# Designing a minibinder for a bacterial nucleotidyl transferase domain

The site on this bacterial polymerase nucleotidyl transferase domain-containing protein posed a mixed chemical problem. Exposed tyrosine and leucine side chains sat among the acids of a helix, with a hydrophobic patch and another acid on neighbouring loops. A binder had to cover the oily surfaces without stranding the charges away from water or a polar partner. All structures and effects on binding described here came from computation, not experiment.

Target sequence: MGTQELLNRIKASINTQDPDAEIYLYGSRARGDHNENSDWDILIITPKKKITFEYESDIRDPIYDLELDSGQVISVLVYSRSDWQKKSSISPLFMNVLKEGIRI

Starting binder, 67 residues: MDAMIIVREMKKGNLEYAKELLKQFVEVTKAMPKERAERLKEKFKNKLKEVGFLVEFDGDEVRIRRL

The two are predicted to dock like this:
Amino acid sequence: MGTQELLNRIKASINTQDPDAEIYLYGSRARGDHNENSDWDILIITPKKKITFEYESDIRDPIYDLELDSGQVISVLVYSRSDWQKKSSISPLFMNVLKEGIRI
Amino acid sequence: MDAMIIVREMKKGNLEYAKELLKQFVEVTKAMPKERAERLKEKFKNKLKEVGFLVEFDGDEVRIRRL
Repeated sequence: MGTQELLNRIKASINTQDPDAEIYLYGSRARGDHNENSDWDILIITPKKKITFEYESDIRDPIYDLELDSGQVISVLVYSRSDWQKKSSISPLFMNVLKEGIRI
Repeated sequence: MDAMIIVREMKKGNLEYAKELLKQFVEVTKAMPKERAERLKEKFKNKLKEVGFLVEFDGDEVRIRRL
């Protein structure tokens, strides 16, 4: 499975559960300095105010299928937009996503 | 829990840790629709067989044997 096909499937899986989510690739795969064993680091920013256990499960459960089909590790972080805005101004994660993140 | 981390740990020979992670995965599948849970377990077994391990899921128990 190629890079663009995997990213398209990740986006489609997440958008099925949350059509309004912003989705970013970050980390070494976004920078281009990865190797074939590097994780796929995915950030989800949702307009939902509360991120429930059910929401996270609905996002994560189909991603298990993608991991096993692709042989790739897909690491997912989820923030509400409000929490992201509060933490992002002082967080190394925010700076990394700002510098190198790729919206997918 | 990232599913492919488990495969990676088994390939490294960290079988006790991988077994612990597989038990955690079994717990996660209890919250899934049954059809999805069974499909994921089958995909997992097939992936692990490709890397030289036979894994059996029996309720909460996980058994691992090297092929």

In the starting model, the binder's N-terminus and first helix lay against target E67, L68 and V73 and reached to D39. Its second helix met target Y64, and its third ran along target D61, D65, L68 and D69. Each candidate was made from and compared with the reference, meaning the best design up to that point. All swaps were in the binder.

## 1. M4Y

On a quick pass, M4Y was predicted to hurt binding. In the binder's first helix, M4 had lain against target E67, L68, G71, Q72 and V73, where the target's helix gives way to a loop. The tyrosine candidate could not be docked reliably. A flexible methionine can follow an uneven surface, which a rigid ring probably could not do here.

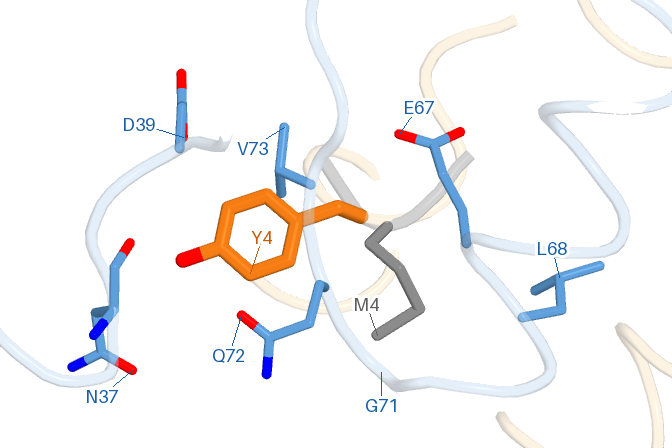
M4Y laid onto the reference pose near target E67, L68, G71, Q72 and V73, with the old side chain gray, the new one orange and target residues blue. Throughout, dashed lines are the polar contacts of just the one model drawn; the text goes by what most predictions agree on, which may be fewer bonds.

## 2. R8Q

Relative to the reference, R8Q weakened the predicted interaction. From the first helix, binder R8 had formed a salt bridge with target D39 and a hydrogen bond to the backbone of target N37. No dependable placement emerged with glutamine. Although it can donate hydrogen bonds, it is shorter and uncharged, so arginine's reach and charge likely mattered at this acidic loop.

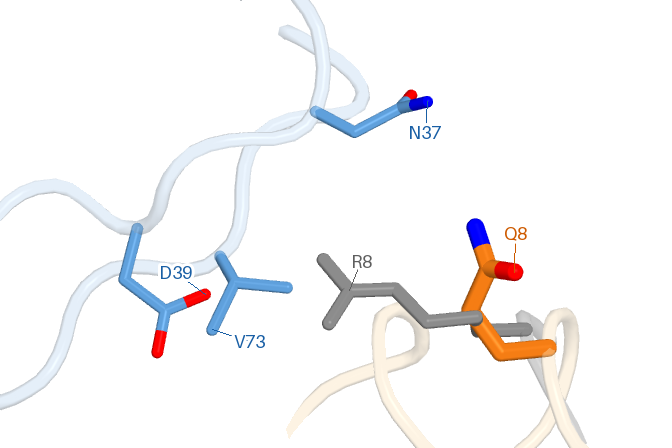
R8Q laid onto the reference pose, with target N37, D39 and V73.

## 3. F44H

The computed outcome for F44H was a loss. Binder F44, in the third helix, had rested on target L68, and the histidine candidate's position on the target was uncertain. Histidine kept a ring but made it polar, presumably a poorer match for a leucine. The starting design remained the reference.

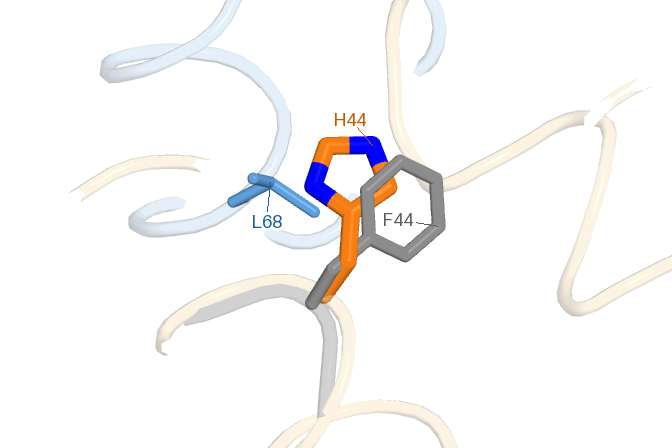
F44H laid onto the reference pose beside target L68.

## 4. V28I

The predicted verdict on V28I was beneficial. Both residues packed against target Y64 from the binder's second helix. Isoleucine kept valine's branched shape and added one carbon, which plausibly filled the space beside the ring better. The gain came even though binder D2 now lay near another like charge, target D39. This candidate became the reference.

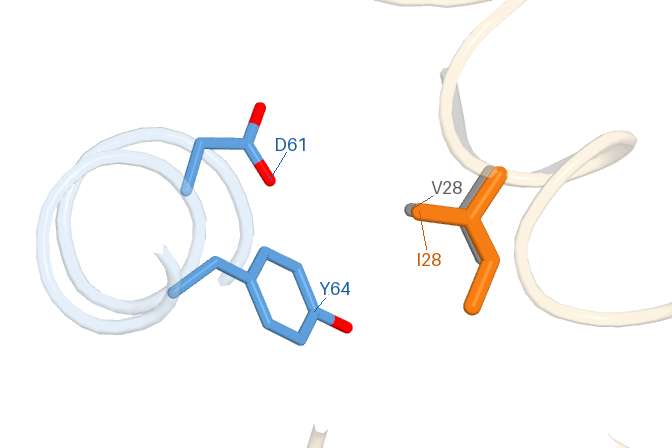
V28I with target D61 and Y64.

## 5. D2S

The D2S candidate was predicted to bind far more strongly than the reference. In the binder's N-terminal loop, D2 had touched target V73 and formed a salt bridge with R60, but it also sat close to the target acids D39 and E67. Serine gave up those contacts and hydrogen-bonded to E67.

Nearby, binder M1 traded a backbone hydrogen bond to target Y64 for packing, and binder A3 left that ring. Replacing repulsion with a short polar link was apparently worth more than the salt bridge. D2S joined V28I in the reference.

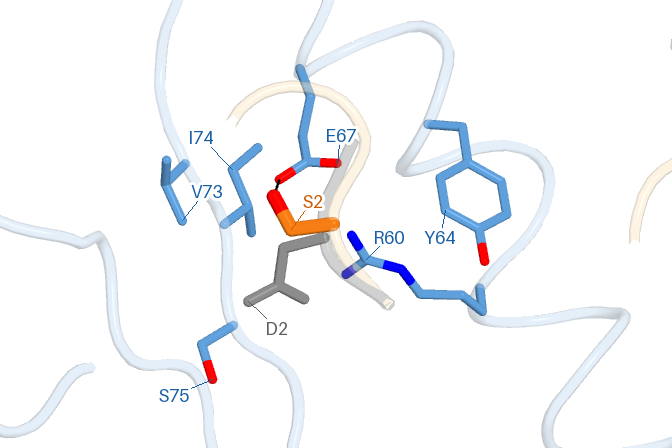
D2S with target R60, Y64, E67 and V73.

## 6. I28Y

A first look at I28Y showed a large predicted drop in binding. Binder I28 had touched only target Y64. Tyrosine kept that contact, extended to target F53 and D61, and hydrogen-bonded to D61, while the binder's N-terminal contacts with Y64 shifted. These added contacts did not explain the loss. The ring may have been too bulky for a space that suited isoleucine, and the swap was dropped.

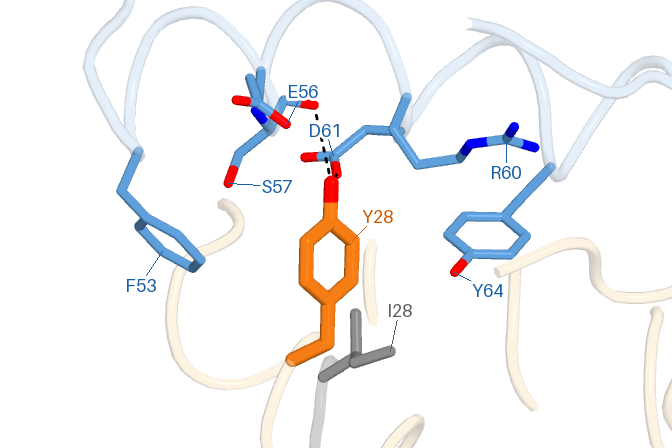
I28Y with target F53, R60, D61 and Y64.

## 7. A3S, R8E, M32F and K43L

Compared with the reference, A3S, R8E, M32F and K43L together made the predicted interaction far weaker. No trustworthy complex was obtained. R8E put an acid where the binder had paired with target D39, and K43L removed the charge that had bridged target D65 and D69. A3S added polarity beside target L68, and M32F stiffened a side chain lying on target D61 and Y64. Any of these could have contributed, and none was kept.

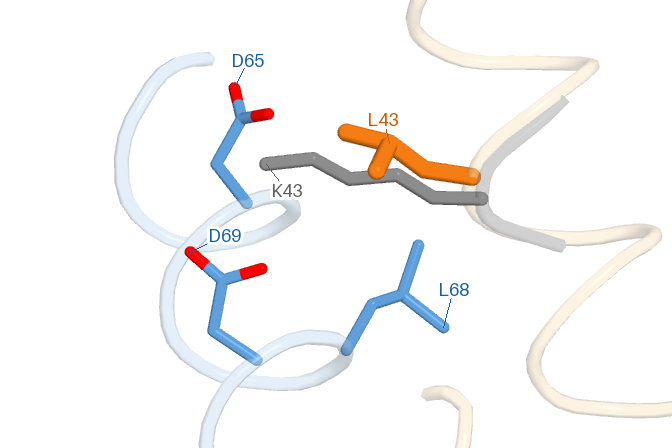
K43L laid onto the reference pose, with target D65, L68 and D69.

## 8. K30R, L40A, F53Y and E61N

The modelled result for K30R, L40A, F53Y and E61N was a large loss. Binder positions 30, 53 and 61 made no consistent target contact before or after. L40, in the third helix, had packed on target Y64 and D65, whereas alanine only grazed D65 and L68. Binder residues 3 and 4 also lost contacts with target E67. A gap left by the leucine was the simplest explanation, though effects of the other swaps on the fold could not be excluded.

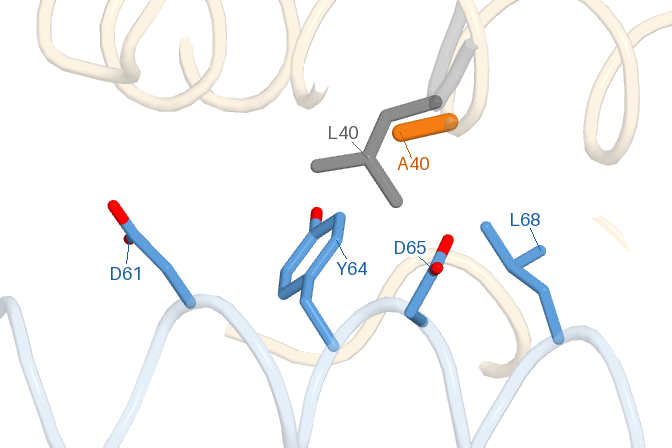
L40A with target D61, Y64, D65 and L68.

## 9. M1Y, M4R, R8V and F44R

Taken together, M1Y, M4R, R8V and F44R were predicted to be detrimental. The binder adopted a different pose. Its R4 left methionine's site for salt bridges with target D58 and D61 and a hydrogen bond to the S57 backbone. Binder Y1 moved to target L68, V8 had no lasting contact, and R44 only brushed target Y64 and L68. The new charge pairs apparently did not repay the loss of the original arrangement, and the reference stood.

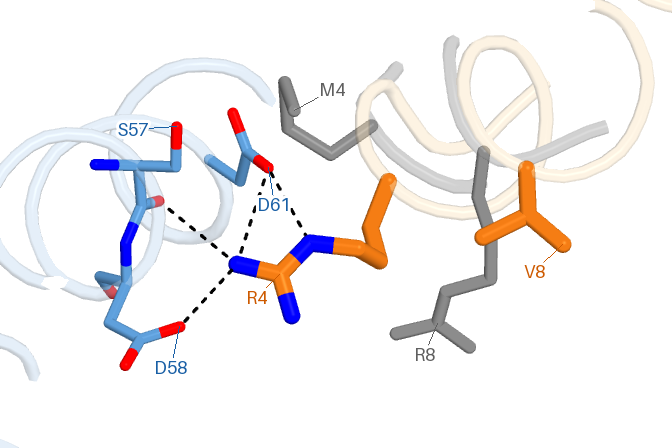
M4R and R8V, with the old binder laid onto the new pose, and target S57, D58 and D61.

## 10. F25H, I28T, L40V and F44L

The candidate carrying F25H, I28T, L40V and F44L was expected to bind far less strongly than the reference. Three binder residues withdrew from target Y64: H25 scarcely reached it, T28 lost steady contact, and V40 packed on target D65 and L68 instead. L44 still met target L68. Stripping hydrophobic cover from Y64 was the likely cost, although no swap was isolated, and the set was discarded.

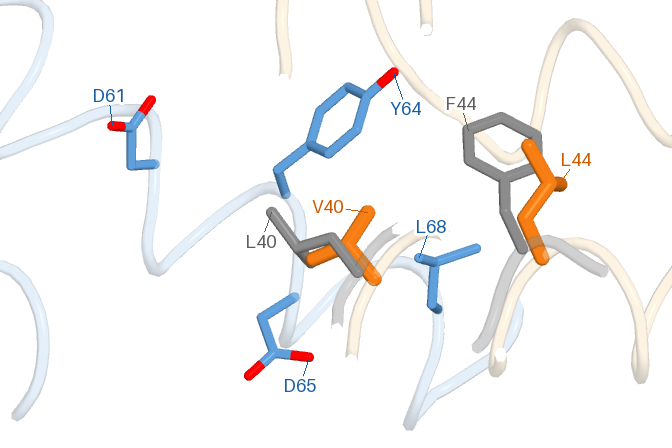
L40V and F44L with target D61, Y64, D65 and L68.

## 11. S2K

Checked against the reference, S2K was predicted to hurt binding greatly. Lysine abandoned serine's hydrogen bond to target E67, reaching instead to target D39, V73 and S75. As it formed a salt bridge with D39, binder R8 lost its own. Binder M4 also left target V73, and binder F25 left target Y64. The long cation seemed to compete with an existing partner, so nearby acids were not reason enough to add positive charge. Serine stayed.

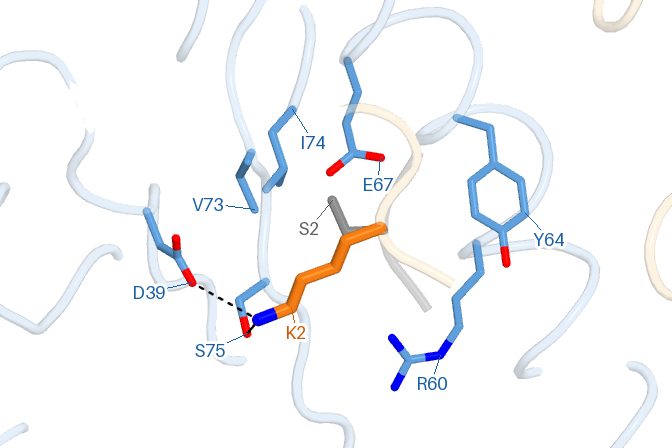
S2K with target D39, E67, V73 and S75.

## 12. M32V

Relative to the reference, M32V made the modelled interaction far weaker. From the loop between the binder's second and third helices, M32 had lain across target D61 and Y64. The valine candidate yielded no reliable pose. Valine is also hydrophobic, so the likely fault was shape: it is short and branches close to the backbone. Methionine was retained.

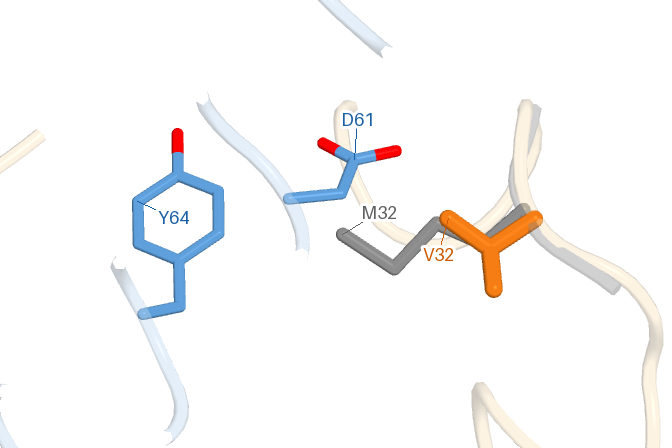
M32V laid onto the reference pose, with target D61 and Y64.

## 13. A3V, I5T, F44L and K47R

The predicted binding outcome for A3V, I5T, F44L and K47R was a gain. Binder V3 kept alanine's contact with target L68 and its backbone hydrogen bond to E67, and added packing on Y64 and E67. Binder R47 stayed against target L68 and added hydrogen bonds to the backbone of L68 and D69. L44 preserved the contact with L68, while T5 largely let go of target V73.

Fuller packing at position 3 and arginine's several donors at 47 were plausible contributors, but the credit could not be divided. All four swaps entered the reference.

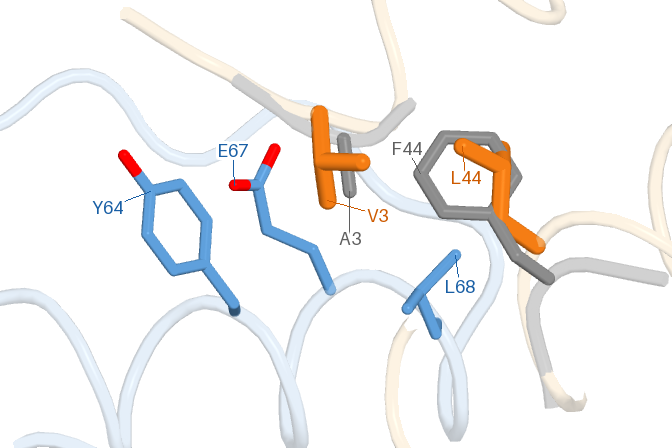
A3V and F44L with target Y64, E67 and L68.

## 14. Y17L

Y17L was judged inconsequential for predicted binding. The position lay in the binder's second helix, and neither tyrosine nor leucine made steady contact with the target, which fitted the flat result. The reference kept Y17.

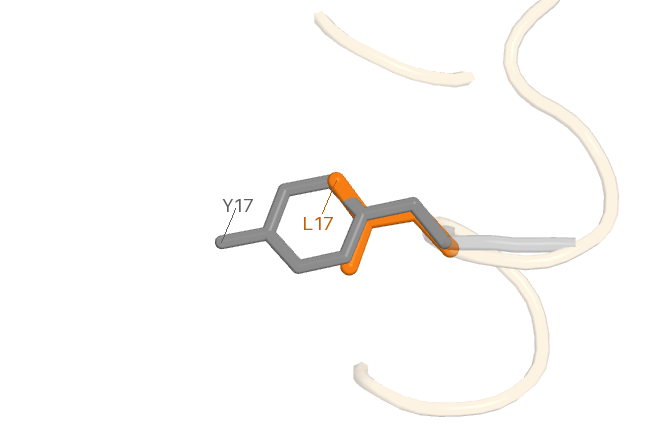
Y17L, with no target residue close enough to be drawn.

## 15. F25M, R36H, L40N and K43N

With F25M, R36H, L40N and K43N, the candidate was predicted to bind far less strongly than the reference. It could not be placed with confidence. Binder F25 and L40 had covered target Y64, R36 had leaned on target D61, and K43 had paired with target D65 and D69. Losing both hydrophobic surface and positive charge along the target helix probably accounted for the result, and the set was not adopted.

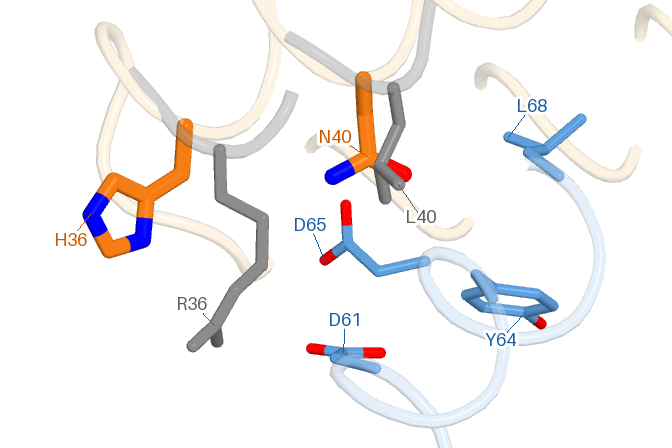
L40N and R36H laid onto the reference pose, with target D61, Y64, D65 and L68.

## 16. R39L

On a quick pass, R39L was predicted to be neutral for binding. In the third helix, binder R39 had formed a salt bridge with target D65, and leucine made no stable contact. However, binder R36 shifted from packing on target D61 to hydrogen-bonding its backbone, and took up a salt bridge with D65. Binder M32 also left D61. The neighbouring arginine appeared to compensate, but without a gain the reference kept R39.

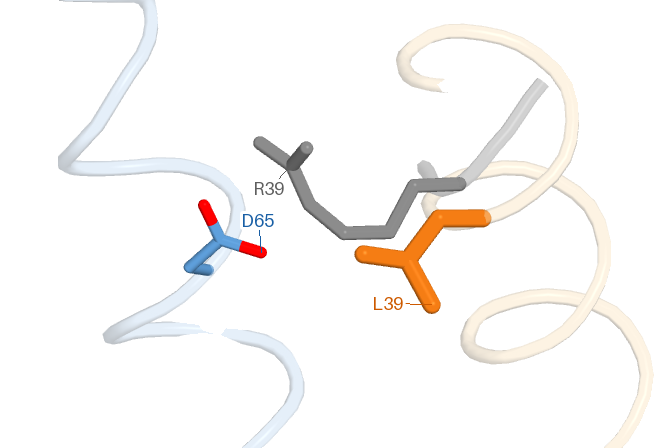
R39L with target D65.

## 17. S2I, Q24R, I28L and K30E

Against the reference, S2I, Q24R, I28L and K30E made the computed interaction far weaker. The candidate gave no credible docking. S2I removed the hydroxyl available to target E67, and I28L moved the branch of a side chain fitted against target Y64. Binder positions 24 and 30 had been out of steady contact. The two interface swaps were the likelier causes, though neither was tested alone.

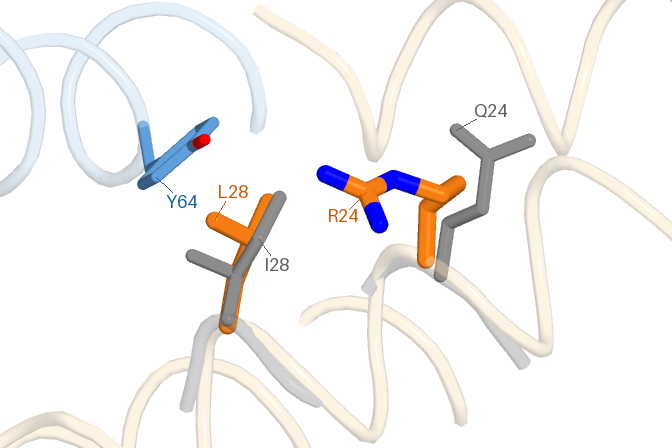
I28L and Q24R laid onto the reference pose, with target Y64.

## The best design

Candidate 13 was the best overall, carrying D2S, A3V, I5T, V28I, F44L and K47R. Its interface was modelled with confidence, and its predicted binding was far better than that of the start.

Final binder: MSVMTIVREMKKGNLEYAKELLKQFVEITKAMPKERAERLKEKLKNRLKEVGFLVEFDGDEVRIRRL

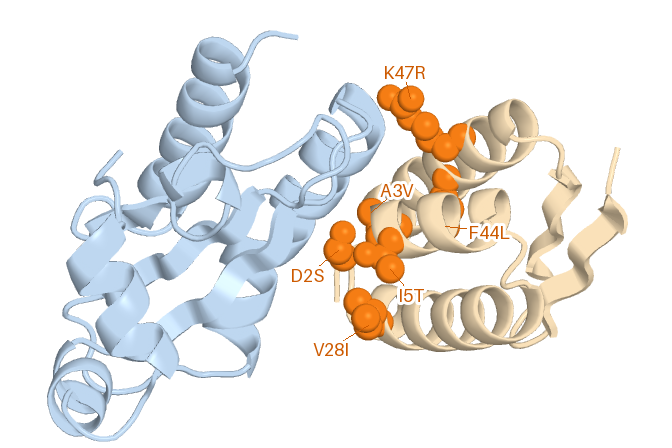
The final complex, with the target pale blue, the binder pale orange and side chains that differ from the start as orange spheres.

## What this target wants

The predictions favored close hydrophobic cover of target Y64 and L68. Around Y64, that meant binder V3, F25, I28, M32 and L40. Fit mattered: isoleucine beat valine at 28, but tyrosine did far worse, as did valine in place of M32. Around L68, they favored flexible methionine at binder position 4 and a nonpolar residue at 44, where leucine served in the best design.

At the edges, they favored serine at binder position 2 for target E67 and arginine at 8 for target N37 and D39. The best design also placed K43 at target D65 and D69, and R47 at the backbone of L68 and D69, though neither was tested alone. Binder Y17 tolerated leucine, and so did R39 with R36 nearby.

The predictions argued against an acid or a long cation at position 2, tyrosine at 4 or 28, histidine at 44, removing the charge at 8, and thinning the cover on target Y64. New contacts did not reliably help, especially when they displaced existing ones.